# Side-chain replacements in a minibinder against a Bacillaceae STAS/SEC14 protein

The target is a STAS/SEC14 domain-containing protein from Bacillaceae, and the sequence used may cover just one domain.

Target sequence: MMLEILNSRDPSTVVVSFAGKATKEDAERLDKHVQVQFKEDEKFNVLAFINDIDGTNFSGIINGFKVDIKRWNQFNKFAVITEMELAGNLASLANYLPGIRVKYFKPFEEEDAWSWILAEGEPE

Starting binder sequence: HPSDEELAKYLKPGTAAFILYAVLADKRGDKKTVEEKAREFVDEVIKEFGEDDDELVRAFAEYVRRNKEEVIKMYAEGAERVLAEMRQ

Backbone model:
């Protein structure tokens, strides 16, 4: 299982699931989906399930970064739902993500992630 | 053509992407040093982005190429900091 684009409860939020190896083709599919769904000046949120990224490779991460550059001005909130122990480093990663609100959640906190995404004007 | 000032703002997102790669590689037992990983990552950014159809992506690749050693150092330092925090 690589990238899946899932049904979303919010038309302004793209829901994705990453499992296994992320590929260049996966990044291109996500970019195309966003291109079809949103105007170039329209912001959107991302809710990403990151499940066991076993074998996620160099190329997948590089091509994900390429999409980030292309879409940087469109990102609003980015919720990451993962079992990975990245949450403890959130403050450190925020220094590298100016202009984008990123928050990490455990799988049992999925409803908290949605509450955060849907909240208007949240201070950050 | 994007200015160097505009392009430089993507150095931080690039650092975040590298940190993610470095953390995952470390968890899988990759024996390369953080600097070796950073150099490979930067080399691939220059190559892969330099061939892209998007002008901004290509411009970023050229900016990174012009500043290659500084970018490698920035990425390696960021990842070393995060990895050190994880080991506490």
């Amino acid at each position: 299982m690589m990238l899946e684009i899932l049904n979303s409860r919010d038309p302004s939020t793209v829901v994705v699931s990453f499992a296994g190896k992320a590929t260049k083709e996966d990044a291109e599919r996500l970019d195309k989906h966003v291109q079809v769904q949103f105007k170039e000046d329209e912001k959107f949120n991302v809710l990403a399930f990151i499940n066991d990224i076993d074998g996620t490779n160099f190329s997948g991460i590089i091509n994900g970064f390429k999409v980030d550059i292309k879409r940087w001005n469109q990102f609003n909130k980015f919720a990451v739902i993962t079992e990975m122990e990245l949450a403890g480093n959130l403050a450190s990663l925020a220094n590298y993500l100016p202009g984008i609100r990123v928050k990490y959640f455990k799988p049992f906190e999925e409803e908290d992630a949605w509450s955060w995404i849907l909240a208007e004007g949240e201070p950050e | 053509h994007p200015s160097d000032e505009e392009l430089a703002k993507y150095l931080k997102p690039g650092t975040a992407a590298f940190i993610l790669y470095a953390v995952l590689a470390d968890k899988r037992g990759d024996k390369k040093t953080v600097e070796e990983k950073a150099r490979e990552f930067v080399d691939e950014v220059i190559k892969e982005f330099g061939e892209d159809d998007d002008e901004l992506v290509r411009a970023f690749a050229e900016y990174v190429r012009r500043n290659k050693e500084e970018v490698i150092k920035m990425y390696a330092e960021g990842a070393e900091r995060v990895l050190a925090e994880m080991r506490q």

All structures and binding effects described here come from computation, and none has been measured.

## Aromatic side chains facing the target's helices

The first candidate changes the binder's Tyr10 to Arg and Tyr21 to Lys, and it ranks lower than its parent, the starting design. Arg10 hydrogen-bonds to the backbone of target Ile69 but gives up the tyrosine's contact with Trp72, while Lys21 keeps target Phe58 and loses Ile61. Flexible, charged chains probably cover these nonpolar patches less well than rings do.

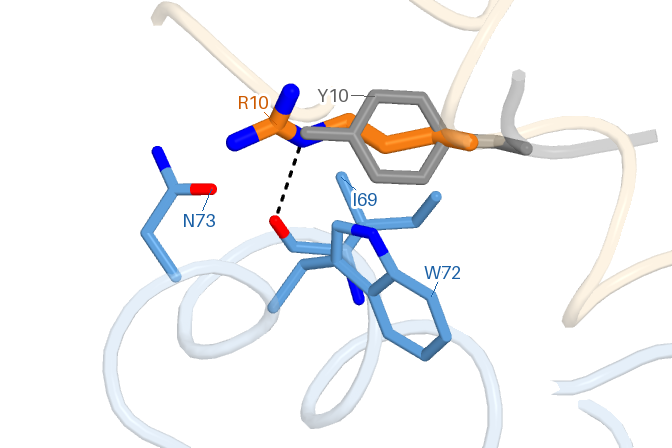
Binder Tyr10 to Arg beside target Ile69, Trp72 and Asn73, with the old side chain in gray, the new one in orange and target residues in blue. These views use one predicted model apiece and draw its polar contacts as dashes; a bond that most other predictions lack is treated as absent in the text.

Replacing Phe49 with Lys and Phe60 with Ile leaves the binder far behind in the prediction. In the parent, Phe49 on the second helix lies against target Ile62, Phe65, Lys66 and Ile69, and Phe60 on the third meets Phe65 and Ile69. The binder now shifts, with Lys49 reaching only Val67 and Ile60 only Ile69. The rings may jointly hold it in position.

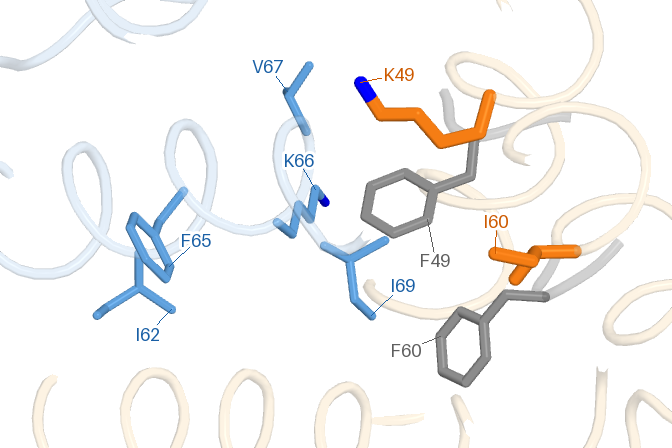
Binder Phe49 to Lys and Phe60 to Ile, with target Ile62, Phe65, Lys66, Val67 and Ile69.

## The edge near target Asp54

Arg28 to Lys, together with Tyr75 to Phe, makes no appreciable difference in silico, so the parent stays. The binder's Arg28 rests against Asp54 in a target loop, whereas the shorter lysine only grazes Asp54 and Gly55. Tyr75 merely brushes target Phe65, and Phe75 makes no lasting contact.

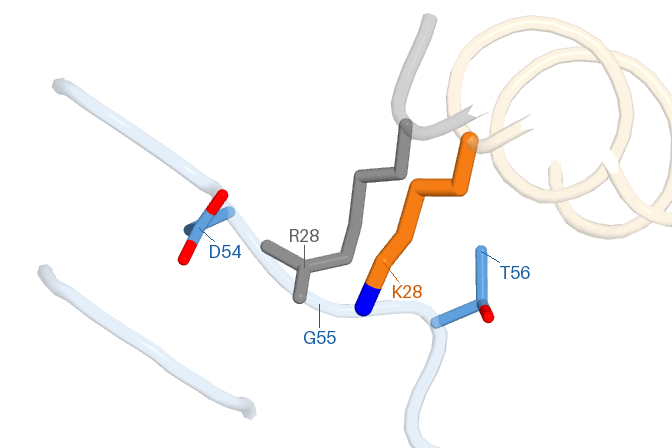
Binder Arg28 to Lys near target Asp54, Gly55 and Thr56.

Pairing Pro2 to Leu with Arg28 to Lys also ranks level with the parent. Neither residue at binder position 2 engages the target, and Lys28 this time settles against target Thr56. This edge appears to accept either positive side chain.

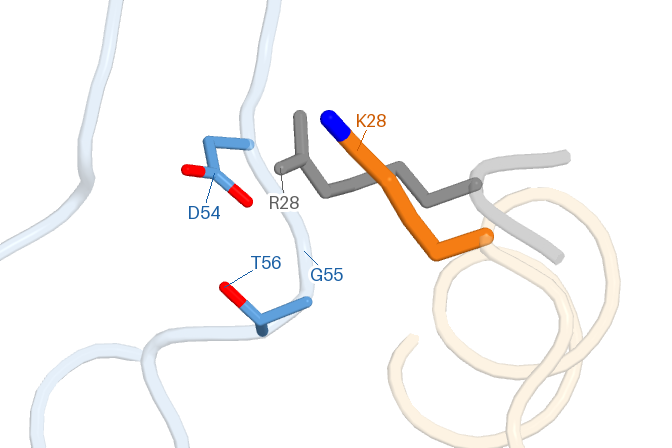
Binder Arg28 to Lys, shown with the target's Asp54, Gly55 and Thr56.

## Around target Phe65, Lys66 and Ile69

A candidate carrying Tyr10 to Val, Glu44 to Val and Phe60 to Gln is much less likely to bind, by the model. The original side chains cover target Ile69 and Trp72, Phe58 and Ile62, and Phe65 and Ile69, respectively. The variant cannot be placed reliably, so its contacts are unknown, although losing both rings is a plausible cause.

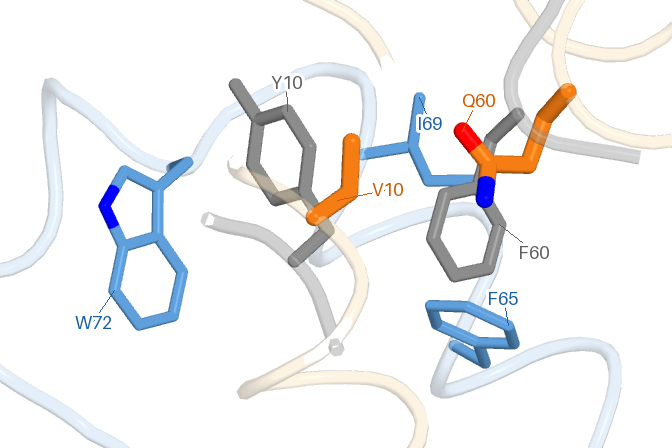
Binder Tyr10 to Val and Phe60 to Gln, with target Phe65, Ile69 and Trp72.

With Leu24 to Trp and Phe60 to Leu, the binder underperforms in silico. Trp24, on the first helix, leaves target Met84 for Ile53, Gly55 and Thr56. Leu60 retains target Ile69 but, like isoleucine earlier, misses Phe65. Nonpolar character alone may be insufficient at position 60, though the tryptophan could also be responsible.

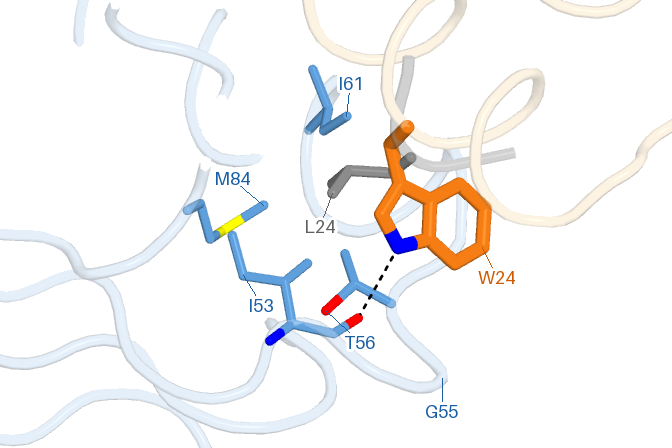
Binder Leu24 to Trp among target Ile53, Gly55, Thr56, Ile61 and Met84.

The combination of Glu48 to Met, Phe49 to Arg and Asp52 to Glu ranks far lower. Neutral Met48 still touches target Lys66 but cannot form the glutamate's salt bridges to Lys24 and Lys66. Arg49 holds none of the phenylalanine's contacts, and Glu52 pairs with Lys66 but no longer with Lys70. Nonpolar coverage and charge pairing are lost together, so their costs cannot be separated.

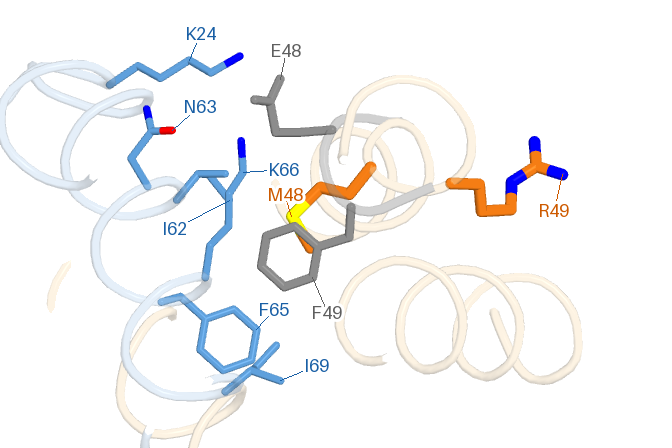
Binder Glu48 to Met and Phe49 to Arg, with target Lys24, Ile62, Phe65, Lys66 and Ile69.

Gly14 to Leu, made alone, comes out far behind in the prediction. This glycine on the binder's first helix only skims target Phe65, and leucine makes fuller contact with the ring, while binder Asp52 loses its salt bridge to target Lys70. The added side chain may occupy space needed for a close fit.

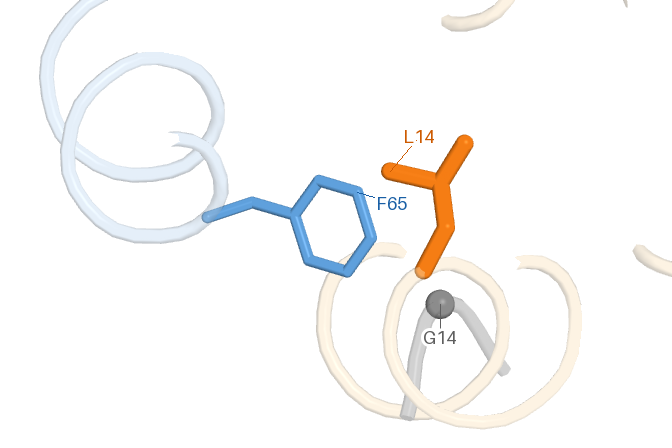
Binder Gly14 to Leu next to target Phe65.

The smaller replacement Gly14 to Ala likewise ranks far below the parent. Ala14 meets target Phe65, as does binder Pro13 now, and no contact is lost. The contacts do not explain the drop, but even a methyl group may be too much here.

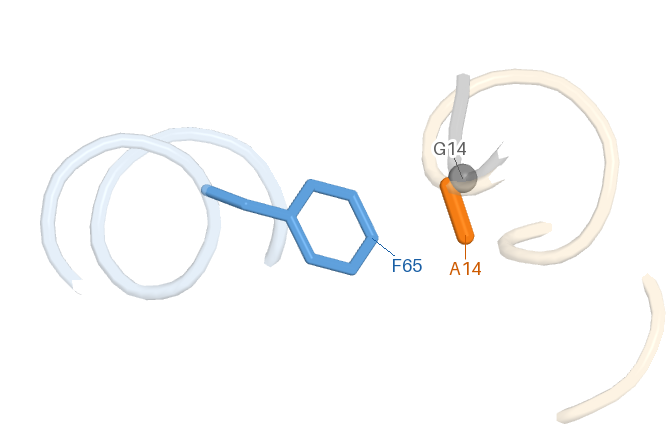
Binder Gly14 to Ala next to target Phe65.

Glu44 to Leu with Val57 to Leu leaves the prediction essentially unchanged and is not retained. Leu44 keeps target Ile62 but loses Phe58, while Leu57, on the third helix, adds Ile69 to the valine's contacts with Lys66 and Lys70. Small gains and losses elsewhere may also offset one another.

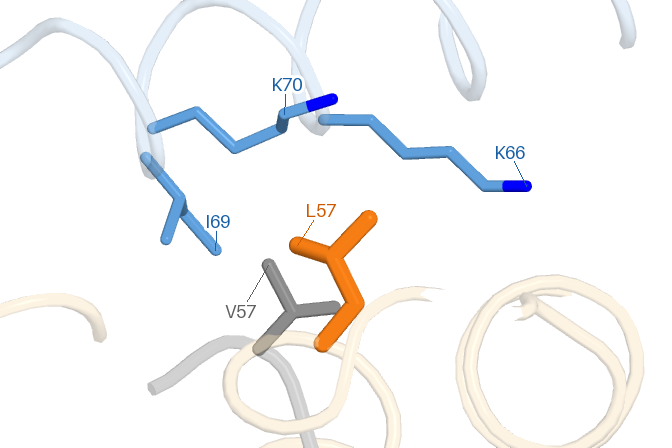
Binder Val57 to Leu beside target Lys66, Ile69 and Lys70.

## From target Leu97 to the Ile62 face

Changing Lys9 to Ile and Ala16 to Ile outperforms the starting design in silico, and this candidate becomes the parent. Lys9 had no stable partner, whereas Ile9 rests on target Pro98. Ala16 reached only target Leu97, while Ile16 also meets Leu90 and Leu93. Although binder Thr15 and Ile19 lose contacts nearby, the branched side chains seem to suit this leucine-rich surface; either or both could supply the gain.

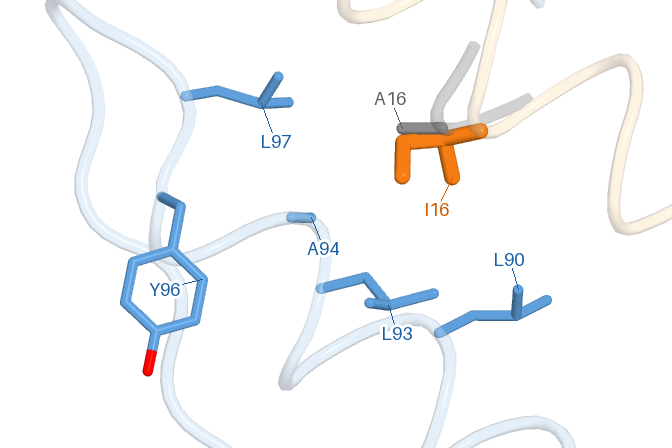
Binder Ala16 to Ile among target Leu90, Leu93, Ala94, Tyr96 and Leu97.

Glu44 to Tyr and Asp54 to Met, made in the new parent's sequence, rank far lower. The binder's Glu44 had lain against target Phe58 and Ile62, and its loop residue Asp54 against target Lys70. No dependable arrangement emerges for the variant. Added bulk or the loss of negative charge near the target's lysines could matter, but neither is established.

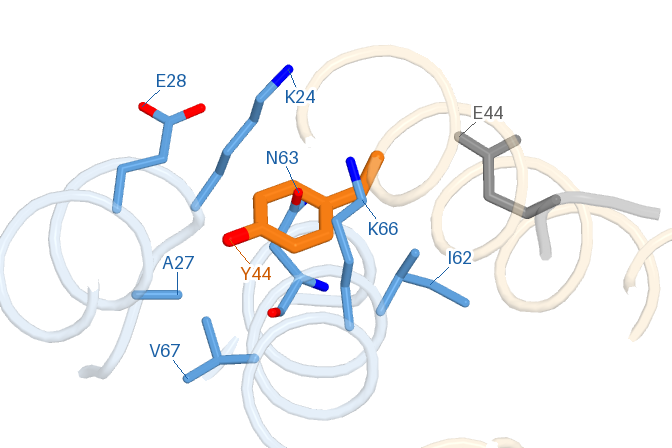
Binder Glu44 to Tyr, overlaid on the parent's pose, near target Lys24, Glu28, Ile62, Asn63 and Lys66.

The single replacement Gly14 to Phe is far less likely to bind, by the model. Where glycine lay just within reach of target Phe65, the ring leaves the complex without a trustworthy structure. Small, branched and aromatic side chains all fare badly here, suggesting that the fit depends on having none.

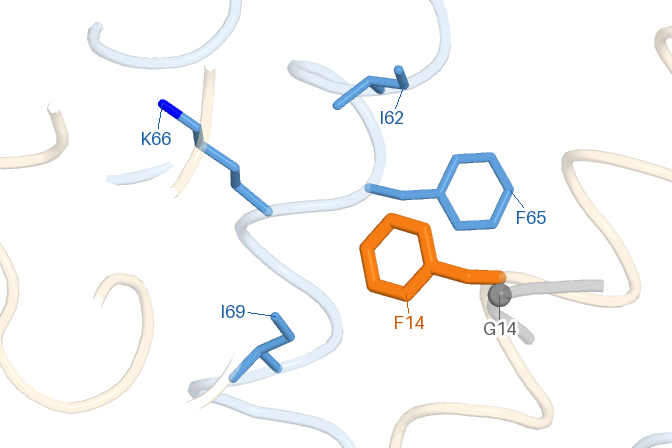
Binder Gly14 to Phe with target Ile62, Phe65, Lys66 and Ile69.

Returning Ile16 to Ala while changing Glu44 to Arg comes out behind in the prediction. Ala16 loses target Leu90 and only brushes Leu93, Tyr96 and Leu97, while Arg44 preserves the glutamate's contacts with Phe58 and Ile62. This is consistent with a benefit from Ile16, although the charge reversal may contribute.

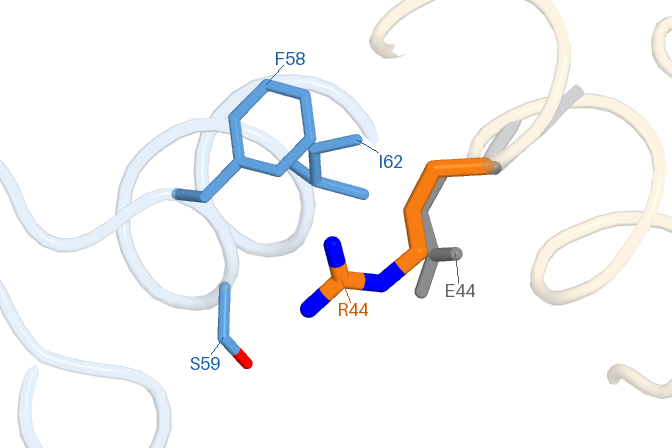
Binder Glu44 to Arg beside target Phe58, Ser59 and Ile62.

Lys12 to Leu ranks higher and is carried into the next parent. The lysine had only a glancing contact with target Leu97 and Pro98, but leucine sits firmly against Tyr96 and Leu97. The binder's third helix also gains contacts with target Glu85 and Asn89, while binder Arg28 loses its hydrogen bonds to the target backbone. This replacement alone accounts for the gain, probably by extending the nonpolar face between binder Ile9 and Ile16.

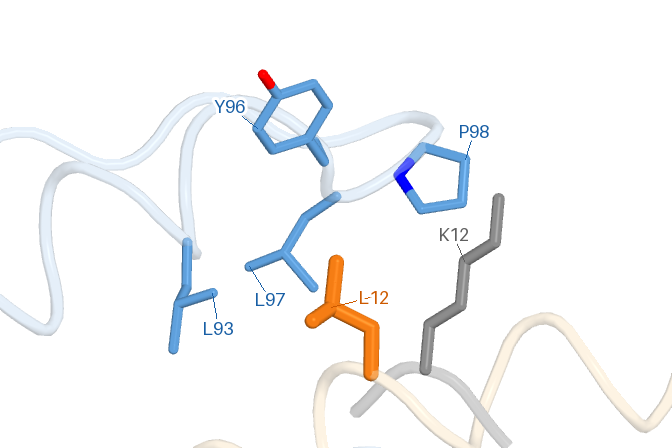
Binder Lys12 to Leu with target Leu93, Tyr96, Leu97 and Pro98.

## The binder's second helix and adjoining loop

A candidate with Phe41 to Ile and Leu56 to Met underperforms in silico. Ile41 still meets target Phe58 and Ile62, and Met56 still meets Ile69, but binder Val45 loses target Phe65. The largely unchanged contacts explain little; the fit may simply be looser.

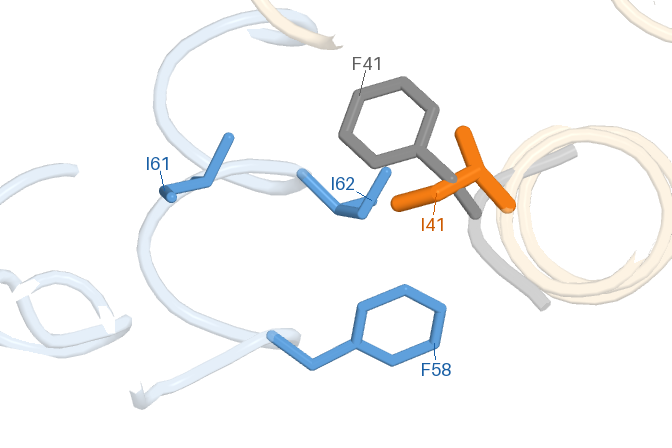
Binder Phe41 to Ile beside target Phe58, Ile61 and Ile62.

Phe49 to Tyr ties with the parent in the prediction and is set aside. The ring keeps target Ile62, Phe65, Lys66 and Ile69, and the residue adds hydrogen bonds to the backbone of Ile62 and Lys66. These bring no net gain, perhaps because burying a hydroxyl costs it its bonds to water. Compared with the lysine and arginine candidates, this suggests that the ring is what matters.

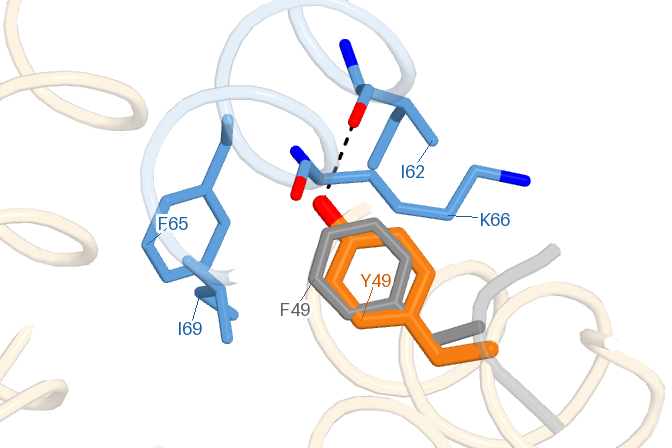
Binder Phe49 to Tyr with target Ile62, Phe65, Lys66 and Ile69.

Val45 to Ile, Asp52 to Glu and Tyr75 to Phe together come out ahead in the prediction, and all pass to the new parent. Ile45 keeps target Phe65 but loses Ile62, and binder Phe41 gains target Ile61. Glu52 holds the salt bridge to target Lys66 without the one to Lys70, and position 75 remains clear of the target. The contacts give no obvious reason for the improvement, and no single replacement can be credited.

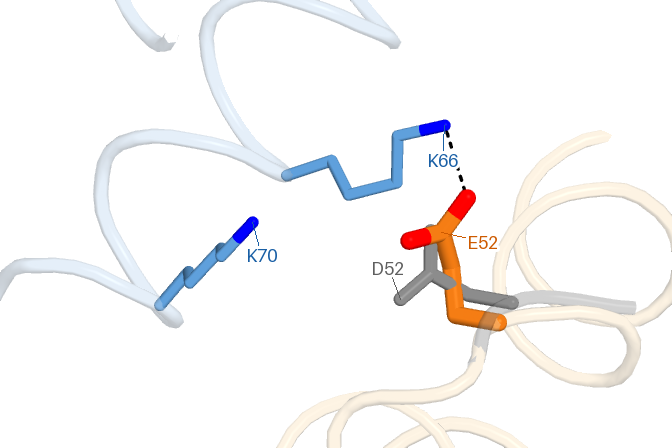
Binder Asp52 to Glu near target Lys66 and Lys70.

Shortening Glu48 to Asp has no clear effect on the ranking, and the glutamate stays. Aspartate keeps the salt bridge to target Lys66 but loses the one to Lys24, which therefore appears dispensable.

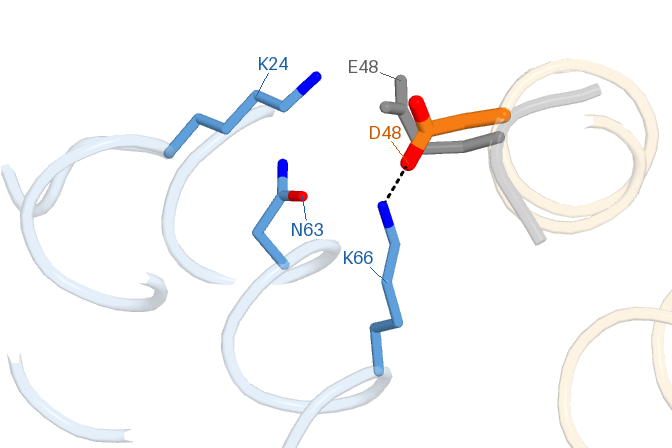
Binder Glu48 to Asp with target Lys24, Asn63 and Lys66.

## What the target asks of a binder

The best design carries Lys9 to Ile, Lys12 to Leu, Ala16 to Ile, Val45 to Ile, Asp52 to Glu and Tyr75 to Phe. It ranks far higher than the starting design, and its interface is predicted with confidence.

Final binder sequence: HPSDEELAIYLLPGTIAFILYAVLADKRGDKKTVEEKAREFVDEIIKEFGEEDDELVRAFAEYVRRNKEEVIKMFAEGAERVLAEMRQ

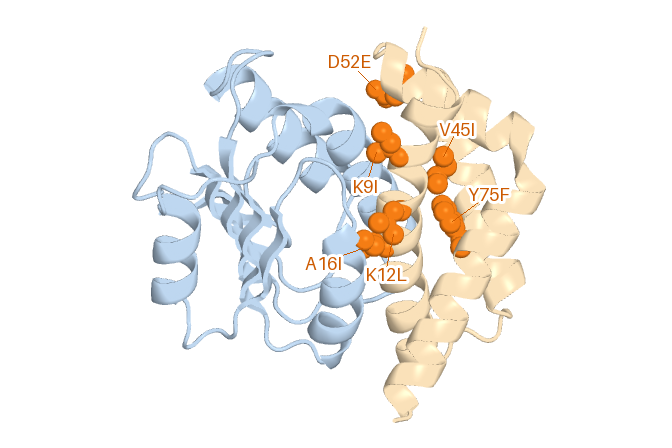
The final complex, with the target in pale blue, the binder in pale orange and side chains that differ from the start as orange spheres.

The predictions favor aromatic coverage of the target's helical face from Phe58 to Trp72. Binder Phe49, for which tyrosine also serves, and Phe60 meet target Phe65 and Ile69. Binder Tyr10 covers target Ile69 and Trp72, and binder Tyr21 and Phe41 cover target Phe58 and Ile61. Every candidate that removes one of these rings ranks lower, though always alongside other replacements.

The model also prefers branched nonpolar side chains along the binder's first helix, facing target Leu93, Tyr96, Leu97 and Pro98. The evidence is direct for Leu12 and shared for Ile9 and Ile16. Acidic residues at binder positions 48 and 52 pair with target Lys66, while the salt bridges to Lys24 and Lys70 seem optional.

By these predictions, a design should avoid trading its interface rings for charged or smaller side chains, and above all should avoid adding a side chain at binder Gly14, opposite target Phe65.